Engineer: The target is the secretory immunoglobulin A-binding protein EsiB, and the binder is a nanobody, numbered sequentially along its chain.
Target sequence: MQMPSDDSLARRIESLRFAAEDGHVESMFLLGTAYAQGKGVPRDDALAARWFHQAARKGHARARTSLAYLYSVGRGVRRDPVLAYVLLSQAVAEGDPLARDLIVRLRRCLTPQQLKEAEKRVAKQLAGTR
Starting binder sequence: QVQLVESGGGLVQAGDSLRLSCAASGRTSLIASMAWFRQAPGKEREFVAAIIEGFDLPYYADSVRGRFTISKDNAKNTVNLRMNSLKSEDTAIYYCAAAVFFYSGGLSSPEQYDYWGQGTQVTVSS

This is the structural model for those sequences.
């Protein structure tokens, strides 16, 4: 196993930051991942959530799955499993196979009231995107 | 800081079962996933199984699927690996690993894991 040096990681993070700020979607996702892991930068879950959100807004399915995970466990955001379910549903529709695995398990963790609310919001979003 | 301590290794016969445990301590609330890796002499560290925290969602290497079961005991902050139908090729040092974030196709990639135990030896004799 090879680990990049701290200087090499720092240069990679700076390149990602520049590209992400310039609108490059994959770089937004990778930067979010770096903040969530604390690799090349101090770990910052709030900043990770914000970068995942930006990538997800631009259609990045795995970023949407990652954001959903943060909401499901309350890392960097206030815990919101209903929103996590809605985000996972969108990521499933966008073709992320990890989202398919996670949404099945998340459903088991929702109360019946939470599941009803989550499914209502999903249905509303589908109707709105016709 | 997270500390991981494996236990349960030993010498067994082919066909036997064995249960490994990994106790996590420290800042365990930051753990997003836990995994088992193994390393036979002269070989690279190999993914065995992982579990995503909070979802009880397991993943397995093809070589162990159906024989091994990973599970989490949240009350004890332990991750267990139940190994059934052991074979000589399962002989290795088994390492527990933990990551503060599970995402990317890196659940099987050692680089994604931030904390490692010291390992426990499993030897399967024919």
């Amino acid at each position: 196993m090879q680990m990049p040096s701290d200087d090499s990681l720092a240069r990679r993070i700076e390149s990602l930051r520049f590209a992400a700020e310039d609108g490059h979607v994959e770089s937004m996702f990778l930067l979010g991942t770096a903040y969530a892991q604390g690799k090349g930068v101090p770990r910052d879950d709030a900043l990770a959530a914000r970068w995942f959100h930006q990538a997800a807004r631009k259609g990045h399915a795995r970023a949407r799955t990652s954001l959903a995970y943060l909401y499901s466990v309350g890392r960097g955001v206030r815990r919101d499993p209903v929103l996590a379910y809605v985000l996972l549903s969108q990521a499933v529709a966008e073709g992320d196979p990890l989202a398919r695995d996670l949404i099945v398990r998340l459903r088991r963790c929702l109360t019946p009231q939470q599941l009803k609310e989550a499914e209502k919001r999903v249905a509303k979003q589908l109707a709105g995107t016709r | 800081q997270v500390q991981l301590v494996e236990s349960g290794g030993g010498l067994v016969q082919a066909g036997d079962s064995l249960r490994l445990s990994c106790a996590a301590s420290g800042r365990t609330s930051l753990i997003a996933s836990m995994a088992w890796f193994r390393q036979a002499p002269g070989k690279e560290r190999e993914f065995v199984a992982a579990i995503i925290e909070g979802f009880d969602l397991p993943y397995y290497a093809d070589s162990v699927r159906g024989r091994f079961t990973i599970s989490k005991d949240n009350a004890k902050n332990t991750v267990n690996l139940r190994m059934n139908s052991l074979k000589s090729e399962d002989t290795a040092i088994y390492y527990c690993a933990a990551a503060v974030f599970f995402y990317s196709g890196g659940l099987s990639s050692p680089e994604q894991y931030d904390y490692w135990g010291q390992g426990t030896q499993v030897t399967v004799s024919s």

Analyst: The structures and binding effects discussed here all come from computation; none has been measured.

Engineer: The starting design is our first template. If you tried V100I + D114V in the binder, both in CDR3, what outcome for binding would you anticipate?

Analyst: Essentially no change, by prediction, so the template stays as it is. V100 packs on the target's Q37 and forms a backbone hydrogen bond to its R75, and I100 does both as well. D114 only grazes the target's Q37 and K39, and V114 has no steady contact. Probably little changes because isoleucine is so similar to valine and D114 contributes little to begin with.

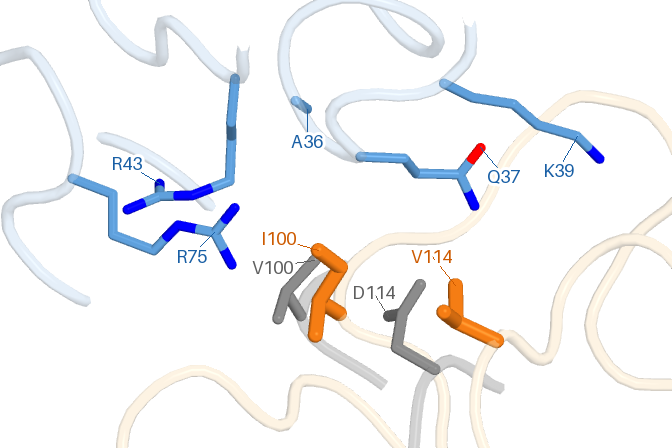
Close-up of V100I + D114V, with the old side chains gray, the new ones orange and the target's A36, Q37, K39, R43 and R75 blue. Only one of the repeated predictions is pictured each time, with dashes for its possible hydrogen bonds; some don't hold up in repeat predictions, and the text doesn't count them.

Engineer: Any binding benefit from G54A + L57D in CDR2?

Analyst: None; the pair is a predicted liability, and the template is kept. L57 packs on the target's D101, L102 and R105. D57 instead forms a salt bridge with R105 and R108, but loses the packing on D101 and L102. A54 merely grazes Y69 and V73. The whole pose also shifts, and the binder's F55 no longer packs on Y69 or L102. A likely reason is that the new charge pairing doesn't repay the lost greasy contact, though the two substitutions aren't separated.

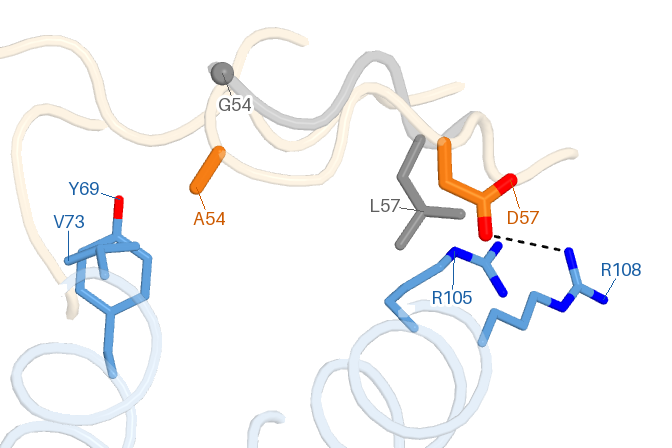
Close-up of G54A + L57D, the old binder laid onto the new pose, with the target's Y69, V73, R105 and R108.

Engineer: Tell me what F102G + Y103L, side by side in CDR3, does to affinity for the target.

Analyst: Lowers it, and by a large margin in the predictions, so the template is unchanged. In the template, F102 packs on the target's Y69 and L98, while Y103 packs on F29. The mutant's modelled complex is too uncertain for its new contacts to be read. I infer that losing two aromatic side chains at once strips away too much packing surface, but the result can't be split between them.

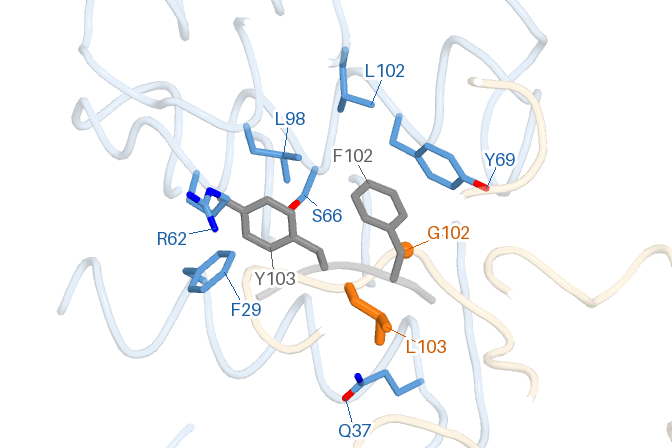
Close-up of F102G + Y103L, the mutant laid onto the earlier design's pose, with the target's F29, Q37, R62, S66, Y69, L98 and L102.

Engineer: I would like to ask, if you don't mind, whether E53M + L57I + F102R is bad news for the binding of the binder. The first two are in CDR2, the third in CDR3.

Analyst: Yes, it's very bad news by prediction, and the template stands. E53 has only a glancing contact with the target's Y69. L57 packs on D101, L102 and R105, and F102 on Y69 and L98. No reliable placement emerges for the mutant. F102R may matter, since it puts a positive charge where an aromatic ring meets Y69 and L98, but nothing here isolates it.

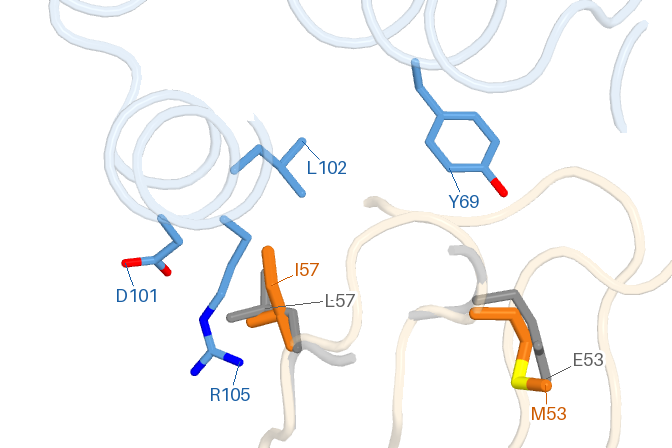
Close-up of E53M + L57I, the mutant laid onto the earlier design's pose, with the target's Y69, D101, L102 and R105.

Engineer: How would binding to the target shift if the binder took on F101L + P110L, both in CDR3?

Analyst: It would probably strengthen, and this mutant becomes the new template. F101 packs on the target's A36, F52, S66, Y69 and L70; L101 keeps only F52 and S66. P110 and L110 both lack steady target contact. Elsewhere, the binder's Y103 leaves F29 and instead packs on and hydrogen-bonds to Q37, while E53 gains a backbone hydrogen bond to Y69. Perhaps the smaller leucine lets neighboring residues settle better, but the pair was tested only together.

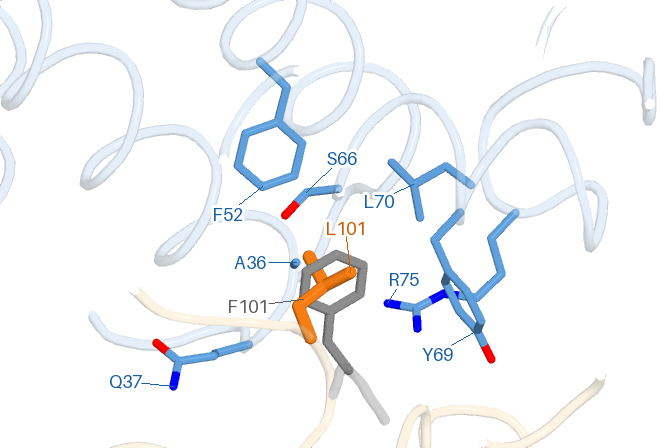
Close-up of F101L, with the target's A36, Q37, F52, S66, Y69, L70 and R75.

Engineer: If L30Q + Y103G went into the binder, in CDR1 and CDR3, would the complex with the target be more or less stable?

Analyst: Less stable, according to the predictions, so the template keeps L30 and Y103. Q30 still packs on the target's R43 but loses L30's backbone hydrogen bond to R75. Y103 packs on T33 and Q37 and hydrogen-bonds to Q37; G103 retains only the backbone hydrogen bond to R62. The pose shifts too. Glycine has no side chain to replace tyrosine's contacts, which plausibly contributes, though L30Q may share the blame.

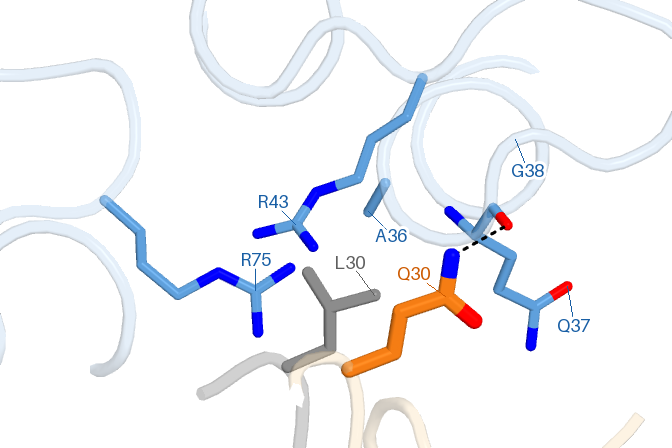
Close-up of L30Q, with the target's A36, Q37, G38, R43 and R75.

Engineer: If you tried R27H + Y103Q in the binder, again in CDR1 and CDR3, what outcome for binding would you anticipate?

Analyst: A steep predicted decline; the template is retained. R27 sits near the target's R43, two like charges together, and H27 has no steady contact. Relieving that clash might sound helpful, yet the mutant falls far behind. Q103 keeps the backbone hydrogen bond to R62 but loses the packing on T33 and Q37 and the side-chain bond to Q37. Glutamine is polar but has no aromatic ring, which may explain part of the loss.

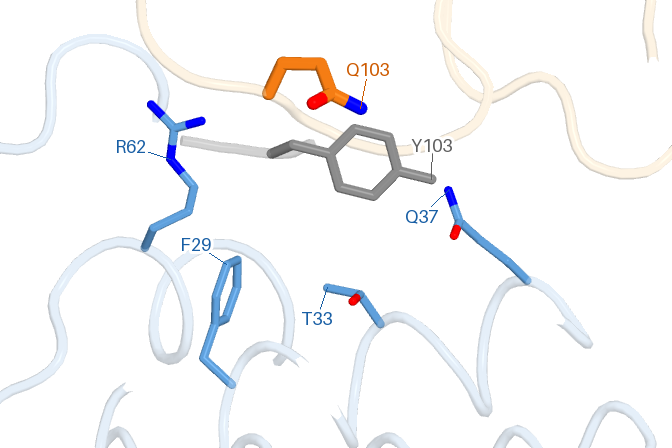
Close-up of Y103Q, with the target's F29, T33, Q37 and R62.

Engineer: Any binding benefit from F55P + Y103F, the first in CDR2 and the second in CDR3?

Analyst: No, a severe predicted liability, and the template doesn't change. F55 packs on the target's Y69, S72, L102, R105 and L106, and its backbone hydrogen-bonds to R105. The mutant's pose is too unsure to show what P55 or F103 does. Proline is smaller and lacks the aromatic ring, so lost packing is a reasonable guess. Y103F also removes a hydroxyl, and its share is unknown.

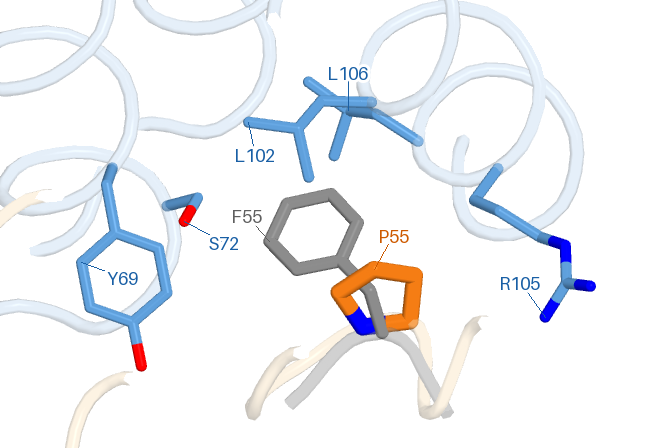
Close-up of F55P, the mutant laid onto the earlier design's pose, with the target's Y69, S72, L102, R105 and L106.

Engineer: Tell me what F55L + Y103L does to affinity for the target.

Analyst: Lowers it, again heavily by prediction, so F55 and Y103 remain in the template. The same F55 contacts are at stake: packing on the target's Y69, S72, L102, R105 and L106. Leucine is greasy but not aromatic, and it swaps in at both positions here. The model offers no dependable view of the new contacts. Loss of the two rings is a plausible cause, without saying which counts more.

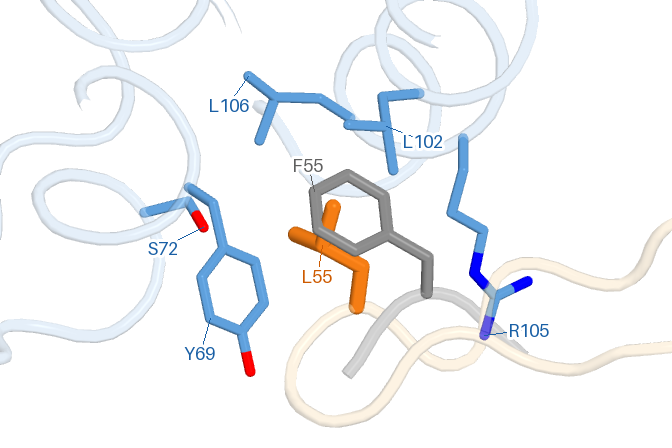
Close-up of F55L, with the target's Y69, S72, L102, R105 and L106.

Engineer: I would like to ask, if you don't mind, whether L30S + G54A, in CDR1 and CDR2, is bad news for the binding of the binder.

Analyst: No, it's good news in the predictions, and the mutant becomes the template. S30 gives up L30's packing on the target's R43 but keeps the backbone hydrogen bond to R75. A54 now packs on Y69, which G54 doesn't touch steadily. The binder's E53 loses its backbone hydrogen bond to Y69. Alanine's added methyl group may help by filling space beside Y69, though the gain belongs to the pair.

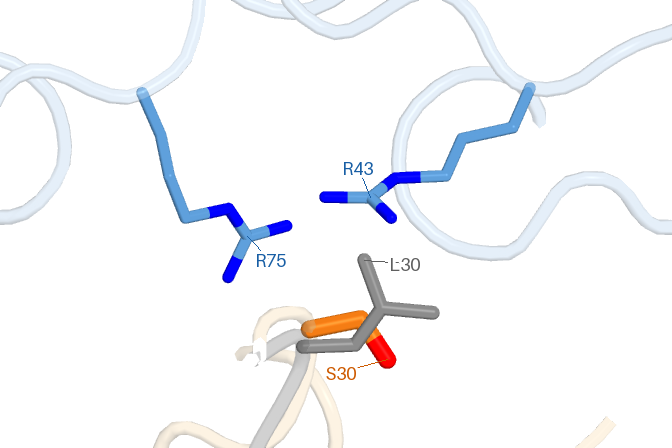
Close-up of L30S, with the target's R43 and R75.

Engineer: How would binding to the target shift if the binder took on L57Q + F102Y, in CDR2 and CDR3?

Analyst: It would likely weaken, and greatly, so the template stays put. L57 packs on the target's D101, L102 and R105, and F102 on Y69 and L98. The mutant has no trustworthy pose to compare. Q57 is polar where leucine was greasy, and Y102 adds a hydroxyl to a ring; either could disturb the packing, and the predictions don't say which does.

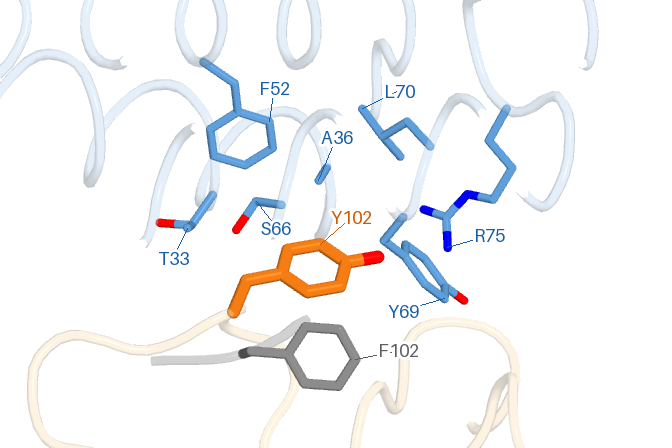
Close-up of F102Y, with the target's T33, A36, F52, S66, Y69, L70 and R75.

Engineer: If S29Q + A32L went into the binder, both in CDR1, would the complex with the target be more or less stable?

Analyst: Much less stable, by prediction, and the template is kept. The contacts don't explain why. S29 only brushes the target's R43 and R75, and Q29 has no steady contact. A32 and L32 both pack on Y69. The mutant even gains packing: the binder's L101 on T33, and F102 on T65 and L102. More contacts, evidently, needn't mean a better prediction.

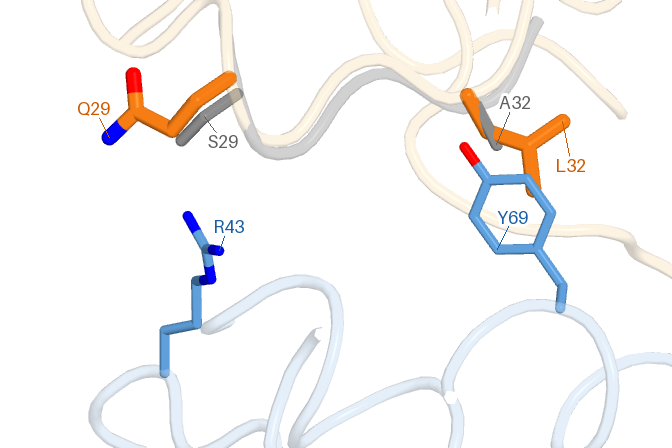
Close-up of S29Q + A32L, with the target's R43 and Y69.

Engineer: If you tried V100F + Q112F + D114N in the binder, all in CDR3, what outcome for binding would you anticipate?

Analyst: A predicted improvement, and these three join the template. F100 packs on the target's Q37 and R43, and its backbone hydrogen-bonds to both Q37 and R75. F112 gains a backbone hydrogen bond to Q37, and N114's side chain bonds to Q37's backbone. In exchange, the binder's Y103 loses its hydrogen bonds to Q37 and R62. The larger, aromatic F100 probably helps by reaching R43, but the three aren't separated.

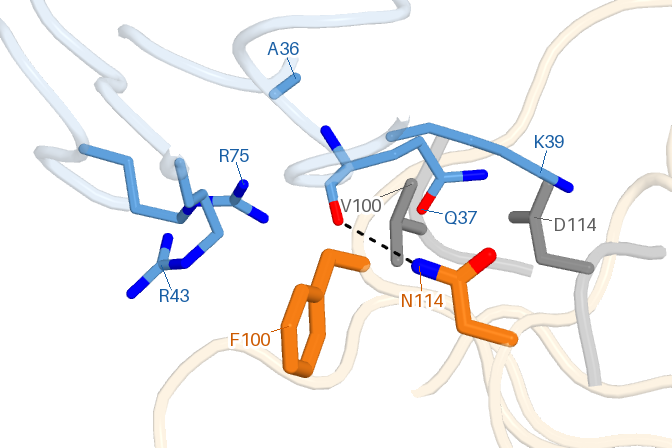
Close-up of V100F + D114N, with the target's A36, Q37, K39, R43 and R75.

Engineer: Any binding benefit from I31G + I52L, in CDR1 and CDR2?

Analyst: None; it's a large predicted liability, and the template is unaltered. I31 lightly touches the target's Y69, while I52 packs on L102. The mutant can't be placed with confidence, so its contacts are unknown. Leucine is close to isoleucine in size and greasiness, whereas glycine removes a whole side chain, so I31G is the likelier culprit, though that remains untested.

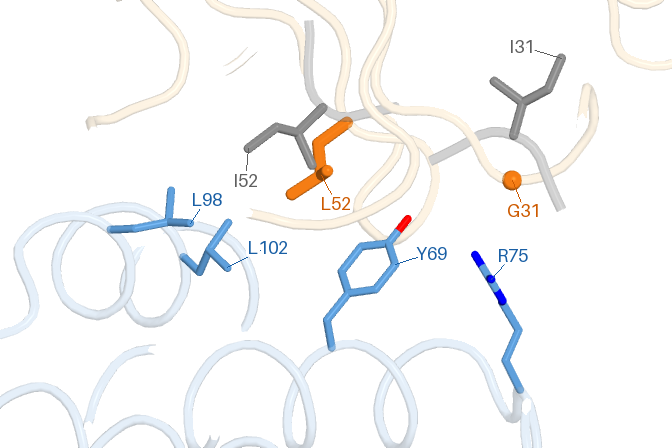
Close-up of I31G + I52L, with the target's Y69, R75, L98 and L102.

Engineer: Tell me what L101M + S104L, both in CDR3, does to affinity for the target.

Analyst: Leaves it about unchanged in the predictions, so the template stays. L101 packs on the target's T33, A36, Q37 and F52; M101 keeps A36 and Q37, swaps the others for S66 and Y69, and retains the backbone hydrogen bond to Q37. S104 hydrogen-bonds to R62, D96 and L98, while L104 merely skims P97 and L98. Methionine's similar greasy character may explain its tolerance; the lost S104 bonds have no visible cost here.

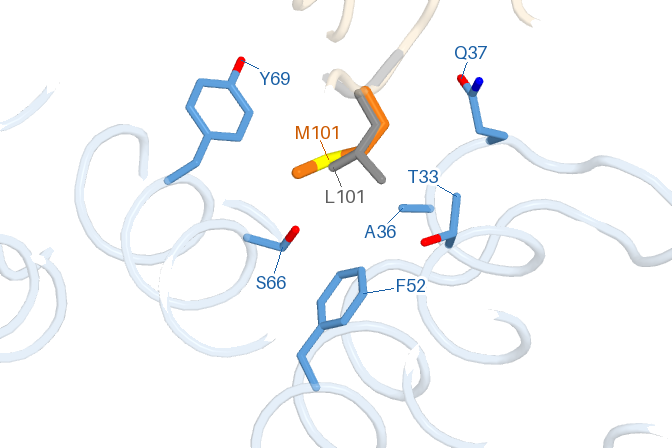
Close-up of L101M, with the target's T33, A36, Q37, F52, S66 and Y69.

Engineer: Which design finishes best?

Analyst: The template carrying L30S, G54A, V100F, F101L, P110L, Q112F and D114N, predicted to bind far better than the starting design.
Final binder sequence: QVQLVESGGGLVQAGDSLRLSCAASGRTSSIASMAWFRQAPGKEREFVAAIIEAFDLPYYADSVRGRFTISKDNAKNTVNLRMNSLKSEDTAIYYCAAAFLFYSGGLSSLEFYNYWGQGTQVTVSS

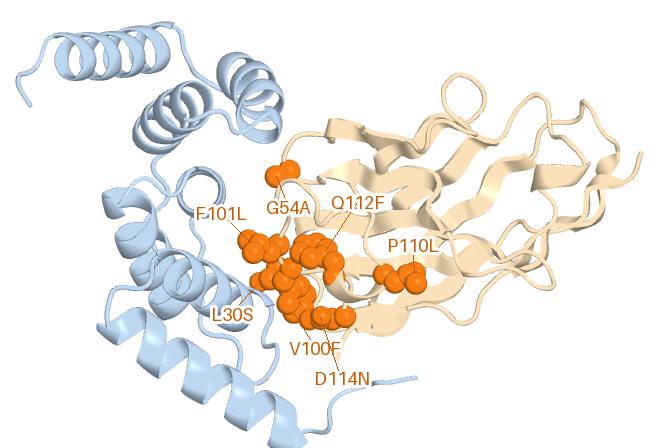
The whole final complex, target pale blue and binder pale orange, with the side chains that differ from the start as orange spheres.

Engineer: So what does this target want from a binder?

Analyst: The predictions favor a greasy, partly aromatic surface against the target's Y69, L98, L102 and R105. The binder's F55 and F102 supply the rings and L57 the aliphatic packing. Every mutant that changes one of them is predicted to do worse, always alongside other substitutions, so keeping all three is the cautious choice.

Y103 also looks worth keeping: glycine, glutamine, phenylalanine and leucine all appear only in weaker mutants, again never alone. At 101, leucine does well and methionine seems tolerated, so a ring isn't needed there.

Around the target's Q37, R43 and R75, the favored set is F100, F112 and N114, with S30 nearby. At 100, valine and isoleucine look interchangeable, and phenylalanine arrives with a gain. Small side chains at 30 and 54 also come with a gain, though A54 appears in a weaker mutant too, beside L57D.

What to avoid, on these predictions, is charge or polarity at 57, anything but phenylalanine at 55 or 102, and the CDR1 pair S29Q + A32L, whose penalty remains unexplained. S104's hydrogen bonds look attractive, but losing them costs nothing visible when L101M comes along, so they are weak grounds for a rule.